# A nanobody against the bacterial UPF0235 protein ENO24_05250

Our starting design was a nanobody that lay across helices, strands and loops of its target, the bacterial UPF0235 protein ENO24_05250. Every structure and outcome here was a model's prediction, and none was checked by experiment.

The target: MESHDEESQPTSVVLSVRVVPGASKSEIVGTEGDALKVRVAAPPVKGKANRELTKTLARALGIASRDVEVVAGHTARLKKVRVHGADPAAVSRLLASTDRLG

The starting nanobody: QVQLVESGGGLVQPGGSLRLSCAASGFTFNFAIMYWVRQAPGKGPEWLSHMILATGSTKYTDSVKGRFTISRDNAKNTLYLQMNSLKPDDTAVYYCVAKTISSPGLDYWGQGTQVTVSS

Numbering runs sequentially along each chain, with no antibody scheme. The binder's Phe31 in CDR1 and Ile101 in CDR3 shared a hydrophobic patch around target Val13 and Val91. Its Ser102 and Gly105 made backbone hydrogen bonds to target Ser16 and Asp34, while CDR2 faced the target's C-terminal stretch. Each round made swaps in the best binder so far, which I'll call the reference.

## Round 1: lysine 59 to tyrosine, proline 104 to lysine

Before these swaps, Lys59 rested on target Leu101, and Pro104 on target Thr31, Ala35 and Leu36. Relative to the reference, the pair made the predicted interaction far weaker. The variant could not be placed reliably. A charged chain may have suited proline's largely nonpolar niche poorly, but either swap could have been responsible.

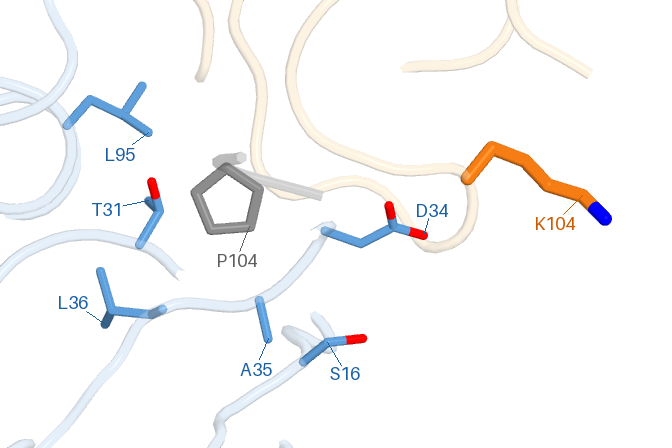
Proline 104 to lysine, overlaid on the earlier pose, with the old side chain gray, the new one orange, and target residues including Thr31, Ala35 and Leu36 blue. Each close-up shows one of several predicted models, with close polar atoms joined by dashes; some don't hold up in repeat predictions, and the text doesn't count them.

## Round 2: phenylalanine 31 to tyrosine, isoleucine 101 to phenylalanine

Phe31 touched target Thr11, Val13, Pro88 and Val91; Ile101 touched target Val13, Leu15, Val91, Leu94 and Leu95. Provided both swaps were present, the binder's hold was predicted to tighten, and this became the reference.

Tyr31 kept the old contacts and added target Ala86, hydrogen-bonding to its backbone. Phe101 traded target Leu94 and Leu95 for Leu61 and Val83. The added hydroxyl and the larger hydrophobic ring could each have helped.

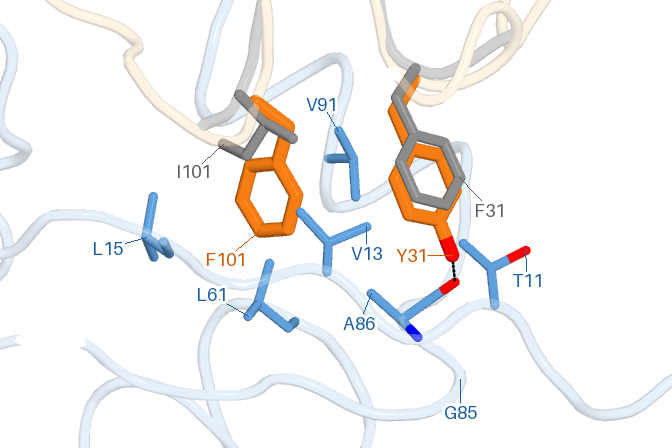
Phenylalanine 31 to tyrosine and isoleucine 101 to phenylalanine, with target Val13, Leu61 and Ala86.

## Round 3: asparagine 30 to serine, isoleucine 33 to methionine, alanine 54 to valine

Asn30 grazed target Pro88, Ala54 lay against it, and Ile33 met target Leu95 and Asp99. If tested, the variant was expected to finish far behind the reference. Met33 and Val54 kept their partners, but Ser30 had no lasting contact and Tyr31 lost target Pro88. Added bulk perhaps nudged CDR1 aside.

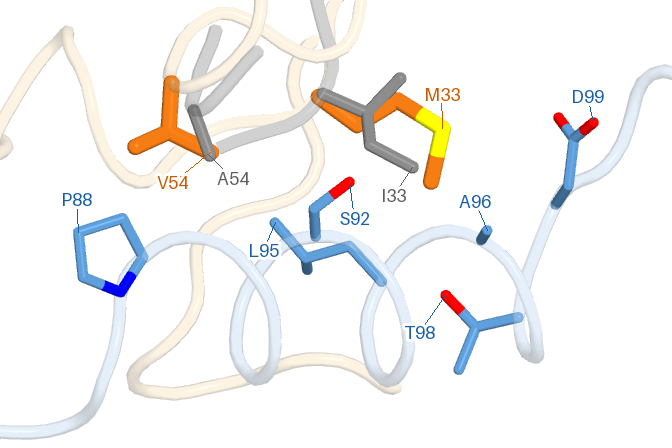
Isoleucine 33 to methionine and alanine 54 to valine, with target Pro88, Leu95 and Asp99.

## Round 4: lysine 59 to isoleucine, phenylalanine 101 to isoleucine, serine 102 to histidine

Lys59 hydrogen-bonded to target Leu101's backbone, Phe101 occupied the hydrophobic patch, and Ser102 paired with target Ser16. Following these swaps, the modelled complex was much less stable. Ile59 fell out of contact and Ile101 missed target Leu61 and Val83. Those losses may have outweighed His102's new contacts with target Val13 and Val14.

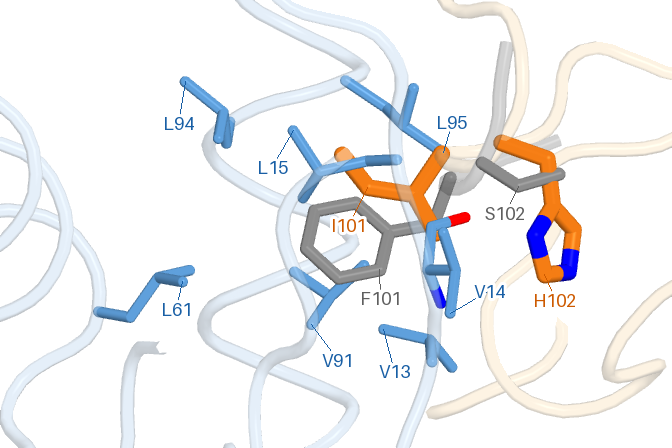
Phenylalanine 101 to isoleucine and serine 102 to histidine, with target Val13, Val14 and Leu61.

## Round 5: tyrosine 31 to leucine

Tyr31 spanned target Thr11, Val13, Ala86, Pro88 and Val91. Compared with the reference, leucine weakened the predicted interaction greatly. It retained only Pro88 and Val91, and the hydrogen bond to Ala86 vanished. Apparently this site needed more than a greasy side chain: reach and a hydrogen-bonding tip probably mattered too.

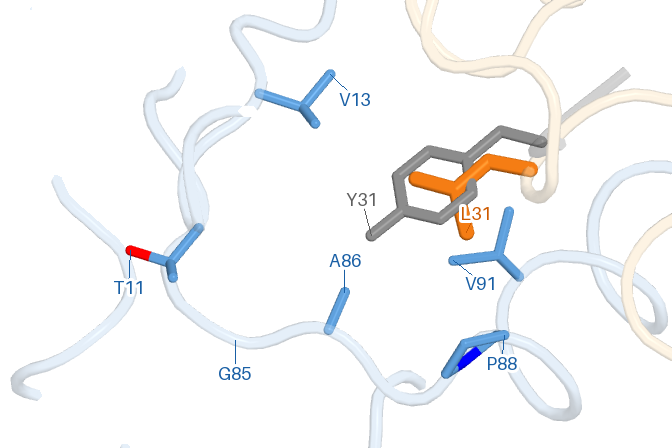
Tyrosine 31 to leucine, with target Ala86, Pro88 and Val91.

## Round 6: proline 104 to arginine

Pro104 nestled among target Leu15, Thr31, Ala35 and Leu36. With arginine present, the hold was predicted to loosen sharply. Arg104 gave up all those contacts and merely brushed target Asp34. A compact ring probably fitted where a long, charged chain could not, even with an acid nearby.

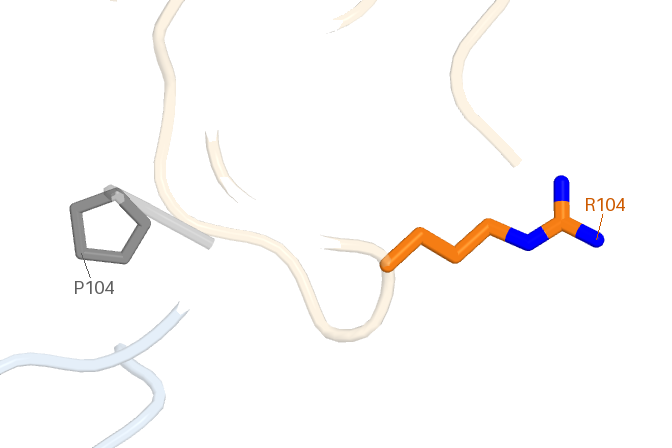
Proline 104 to arginine, with the old binder overlaid on the new pose and no target residue close enough to draw.

## Round 7: tyrosine 31 to arginine, proline 104 to isoleucine, glycine 105 to tyrosine

Tyr31 bonded to target Ala86, Pro104 sat against target Leu36, and Gly105 paired with target Asp34. In a test, this variant would be expected to trail the reference badly. No dependable arrangement emerged, so contacts could not tell us which swap mattered.

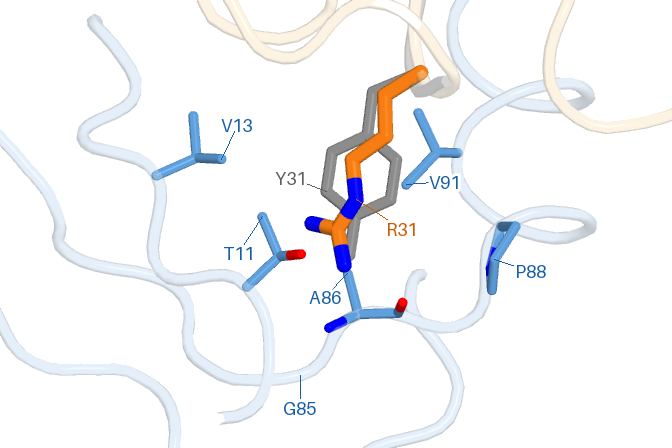
Tyrosine 31 to arginine, overlaid on the earlier pose, with target Val13, Ala86 and Pro88.

## Round 8: phenylalanine 101 to tyrosine, glycine 105 to alanine

Phe101 reached target Leu61 and Val83, while Gly105 held target Asp34's backbone. After these swaps, the computed complex was far less stable, and its geometry was uncertain. Burying a hydroxyl among hydrocarbons may have been costly, as may restricting the loop with a methyl group.

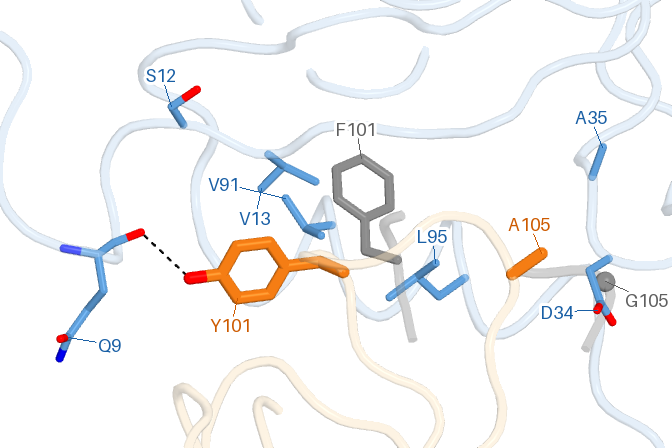
Phenylalanine 101 to tyrosine and glycine 105 to alanine, with target Val13, Asp34 and Val91.

## Round 9: tyrosine 35 to glutamate, proline 104 to isoleucine

Tyr35 hydrogen-bonded to target Asp99 and the backbone of target Arg100; Pro104 filled its niche by target Ala35. Against the reference, the swaps made predicted binding much weaker, with no trustworthy placement. Glutamate might have repelled Asp99, and losing proline might have changed the loop's shape.

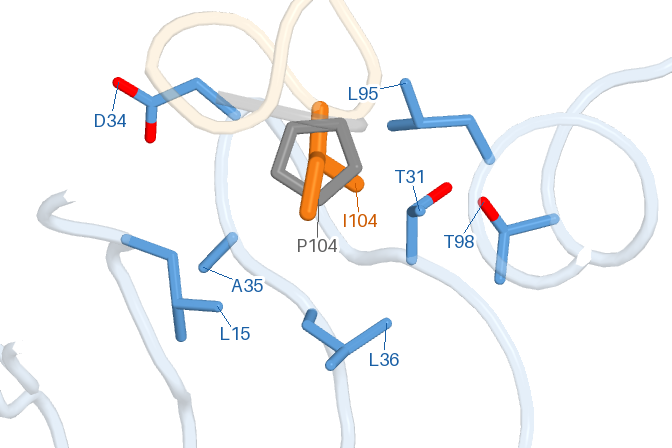
Proline 104 to isoleucine, with target Leu15, Thr31 and Leu36.

## Round 10: alanine 32 to tyrosine, threonine 100 to serine, leucine 106 to isoleucine

Ala32 and Thr100 skimmed target Leu95, and Leu106 leaned on target Asp34. With all three swaps in place, the grip was expected to slacken greatly. The model settled on no clear fit. Tyrosine may have been too large, though that remained a guess.

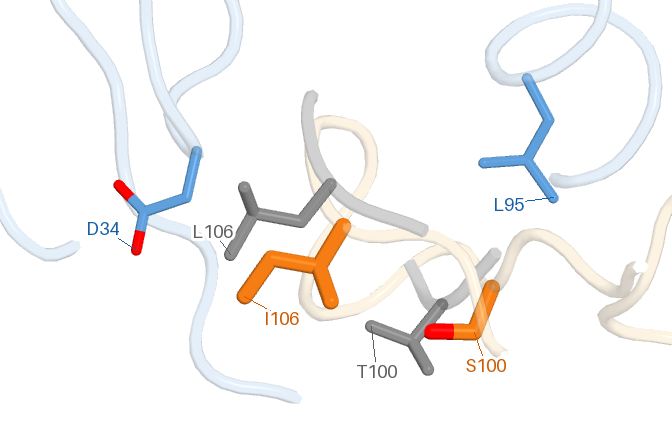
Leucine 106 to isoleucine and threonine 100 to serine, with target Asp34 and Leu95.

## Round 11: tyrosine 31 to phenylalanine, glycine 105 to valine

Tyr31 and Gly105 bonded to the target's backbone at Ala86 and Asp34 respectively. If tested, this pair was predicted to fall far behind the reference. Its position on the target was unresolved. Phe31 had been accommodated in the starting design, which cast suspicion on valine, but the missing hydroxyl could have contributed.

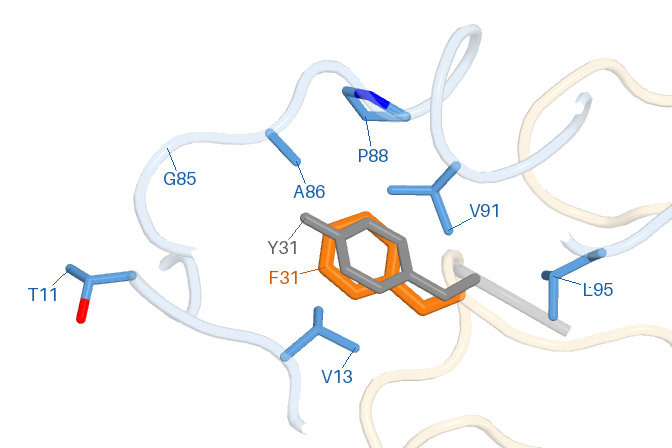
Tyrosine 31 to phenylalanine, with target Val13, Ala86 and Pro88.

## Round 12: isoleucine 52 to glutamine, serine 102 to glutamine, glycine 105 to lysine

Ile52 lightly touched target Ser92, while Ser102 and Gly105 paired with target Ser16 and Asp34. Following the swaps, predicted stability dropped steeply, and no reliable structure explained why. Larger side chains could have disturbed the backbone pairing of CDR3.

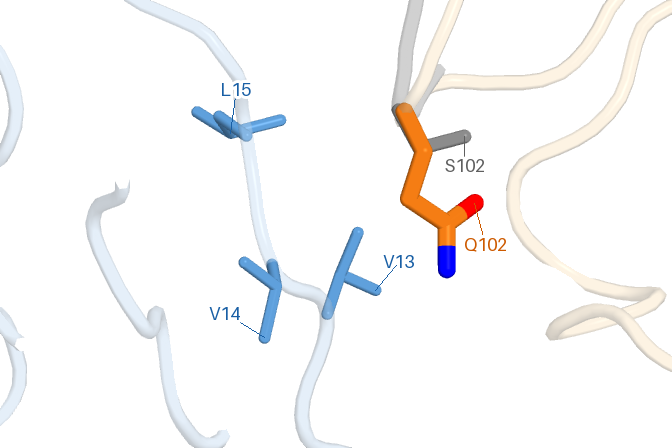
Serine 102 to glutamine, with target Val13, Val14 and Leu15.

## Round 13: tyrosine 31 to histidine

Tyr31 lay against target Val13, Pro88 and Val91 while bonding to Ala86. Relative to the reference, histidine made the modelled interaction far weaker and left the binding geometry in doubt. Although aromatic and able to hydrogen-bond, it was probably too short and polar to stand in for tyrosine.

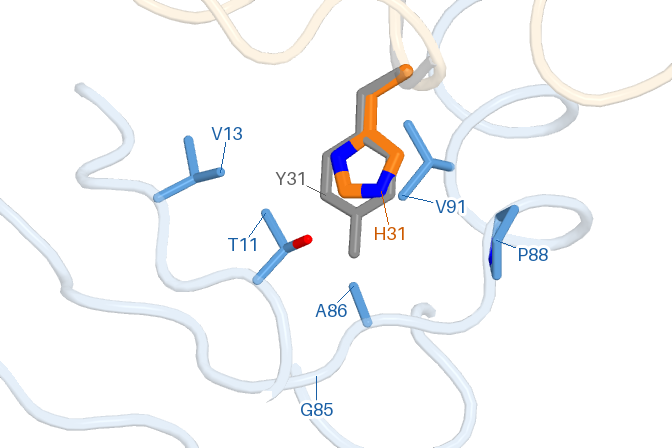
Tyrosine 31 to histidine, overlaid on the earlier pose, with target Val13, Ala86 and Val91.

## Round 14: alanine 54 to glycine

Ala54, in CDR2, pressed on Pro88 in a target helix. Provided glycine took its place, the hold was predicted to tighten, and the swap entered the reference.

Gly54 only grazed target Pro88, Ala89 and Ser92, but the binder's Asn30 now settled against Pro88 and its Thr55 against Ala89. Removing a methyl group plausibly let the neighbours approach the helix.

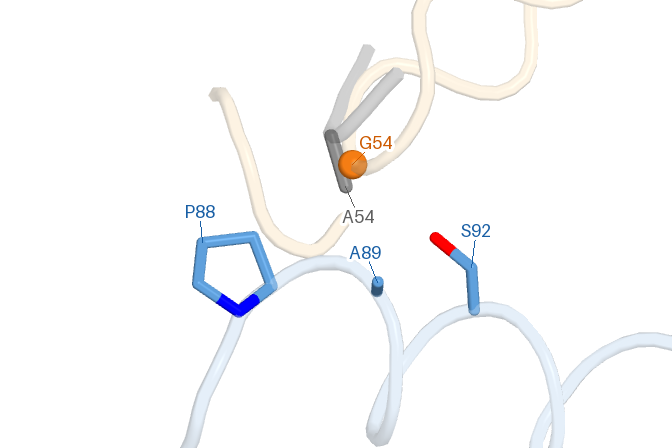
Alanine 54 to glycine, with target Pro88, Ala89 and Ser92.

## Round 15: alanine 32 to serine, isoleucine 52 to leucine, lysine 59 to serine

By now Ala32 had no lasting contact, Ile52 rested on target Ser92, and Lys59 held target Leu101. If tested, the variant was expected to come out ahead of the reference, so all three swaps were carried forward. Ser32 brushed target Leu95, Leu52 stayed on Ser92, and Ser59 let go of the target. These contacts did not explain the gain.

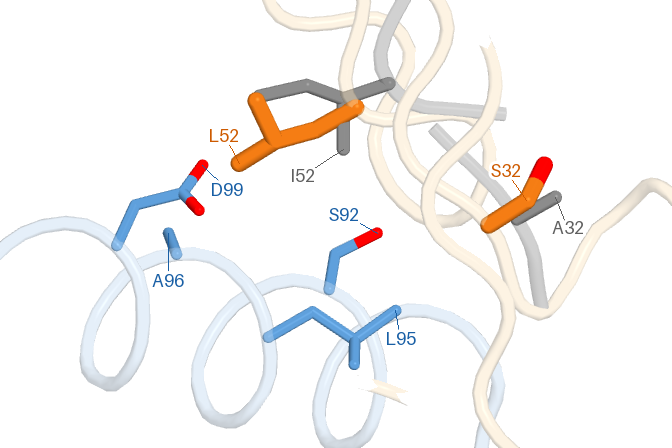
Isoleucine 52 to leucine and alanine 32 to serine, with target Ser92 and Leu95.

## Round 16: serine 32 to arginine, leucine 53 to isoleucine, serine 102 to glycine

Ser32 skimmed target Leu95, Leu53 skimmed target Ser92, and Ser102 bonded to the target's backbone at Val14 and Ser16. After these swaps, the modelled complex was much less stable, with no convincing fit. Arginine's bulk or the loss of Ser102's hydroxyl could have been responsible.

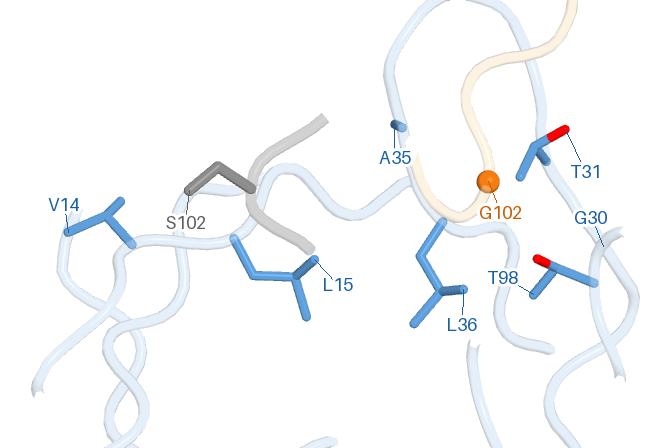
Serine 102 to glycine, overlaid on the earlier pose, with target Val14 and Leu15.

## Round 17: leucine 52 to isoleucine, glycine 105 to valine

Leu52 touched target Ser92, and Gly105 paired with target Asp34. Compared with the reference, the swaps greatly weakened predicted binding. Both contacts survived, but Tyr35 lost its bond to target Asp99, Ser102 its bond to target Val14, and Phe101 its contact with target Val83. Valine may have shifted CDR3, although its effect was not isolated.

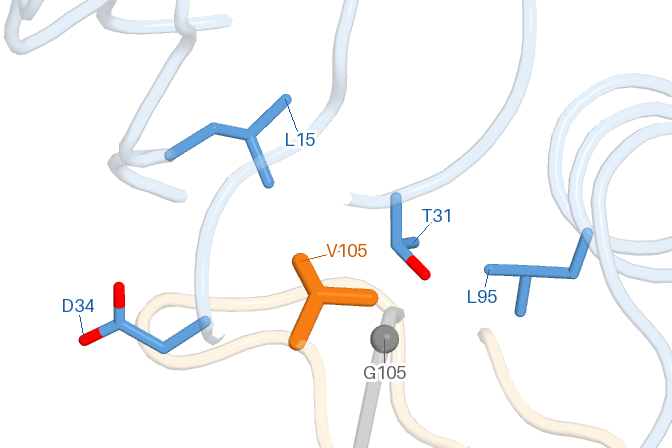
Glycine 105 to valine, with the old binder overlaid on the new pose, near target Thr31 and Asp34.

## Round 18: tyrosine 31 to serine, glycine 105 to lysine

Tyr31 covered the patch around target Val13 and Ala86, and Gly105 bonded to target Asp34. With both swaps present, the hold was predicted to loosen drastically. The binder could not be positioned with any certainty. Serine probably lacked the reach, and lysine may have strained the loop.

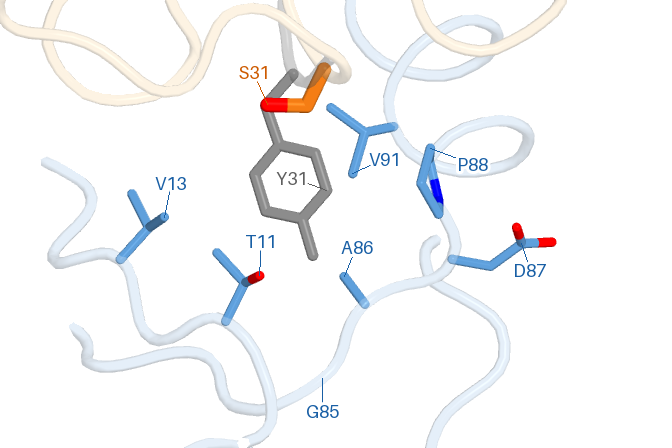
Tyrosine 31 to serine, overlaid on the earlier pose, with target Val13, Ala86 and Pro88.

## The final design and what this target wants

The best design came from round 15, with a confidently modelled interface and far better predicted binding than the start. It carried phenylalanine 31 to tyrosine, alanine 32 to serine, isoleucine 52 to leucine, alanine 54 to glycine, lysine 59 to serine and isoleucine 101 to phenylalanine.

Its sequence: QVQLVESGGGLVQPGGSLRLSCAASGFTFNYSIMYWVRQAPGKGPEWLSHMLLGTGSTSYTDSVKGRFTISRDNAKNTLYLQMNSLKPDDTAVYYCVAKTFSSPGLDYWGQGTQVTVSS

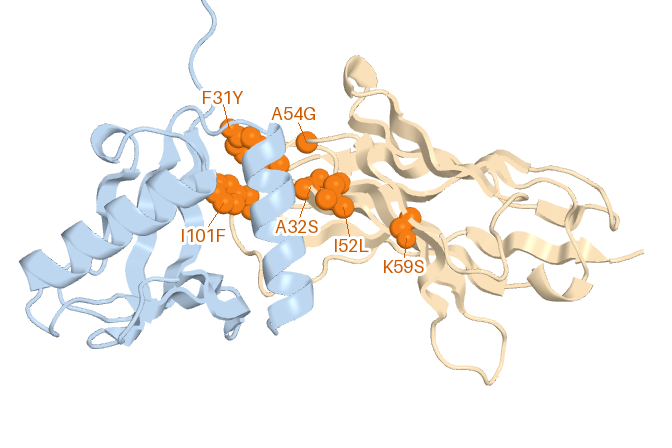
The final complex, with the target pale blue, the binder pale orange, and side chains that differ from the start as orange spheres.

So what should you take home? The predictions favored aromatic anchors on the target's hydrophobic patch: tyrosine at binder position 31, reaching target Ala86's backbone, and phenylalanine at 101, reaching target Leu61 and Val83. Along CDR3 they favored Ser102 bonding to the target's strand, compact Pro104 in its niche, and Gly105 paired with target Asp34. Beside the target's helix they favored glycine at 54, with Leu52 on target Ser92 and Tyr35 bonded to target Asp99.

They argued against shorter side chains at 31 and a long, charged one at 104. Every variant that replaced Gly105 also fared far worse, though always in company with other swaps. Overall, the favored binder filled the hydrophobic patch with rings and stayed small where its loops ran close to the target.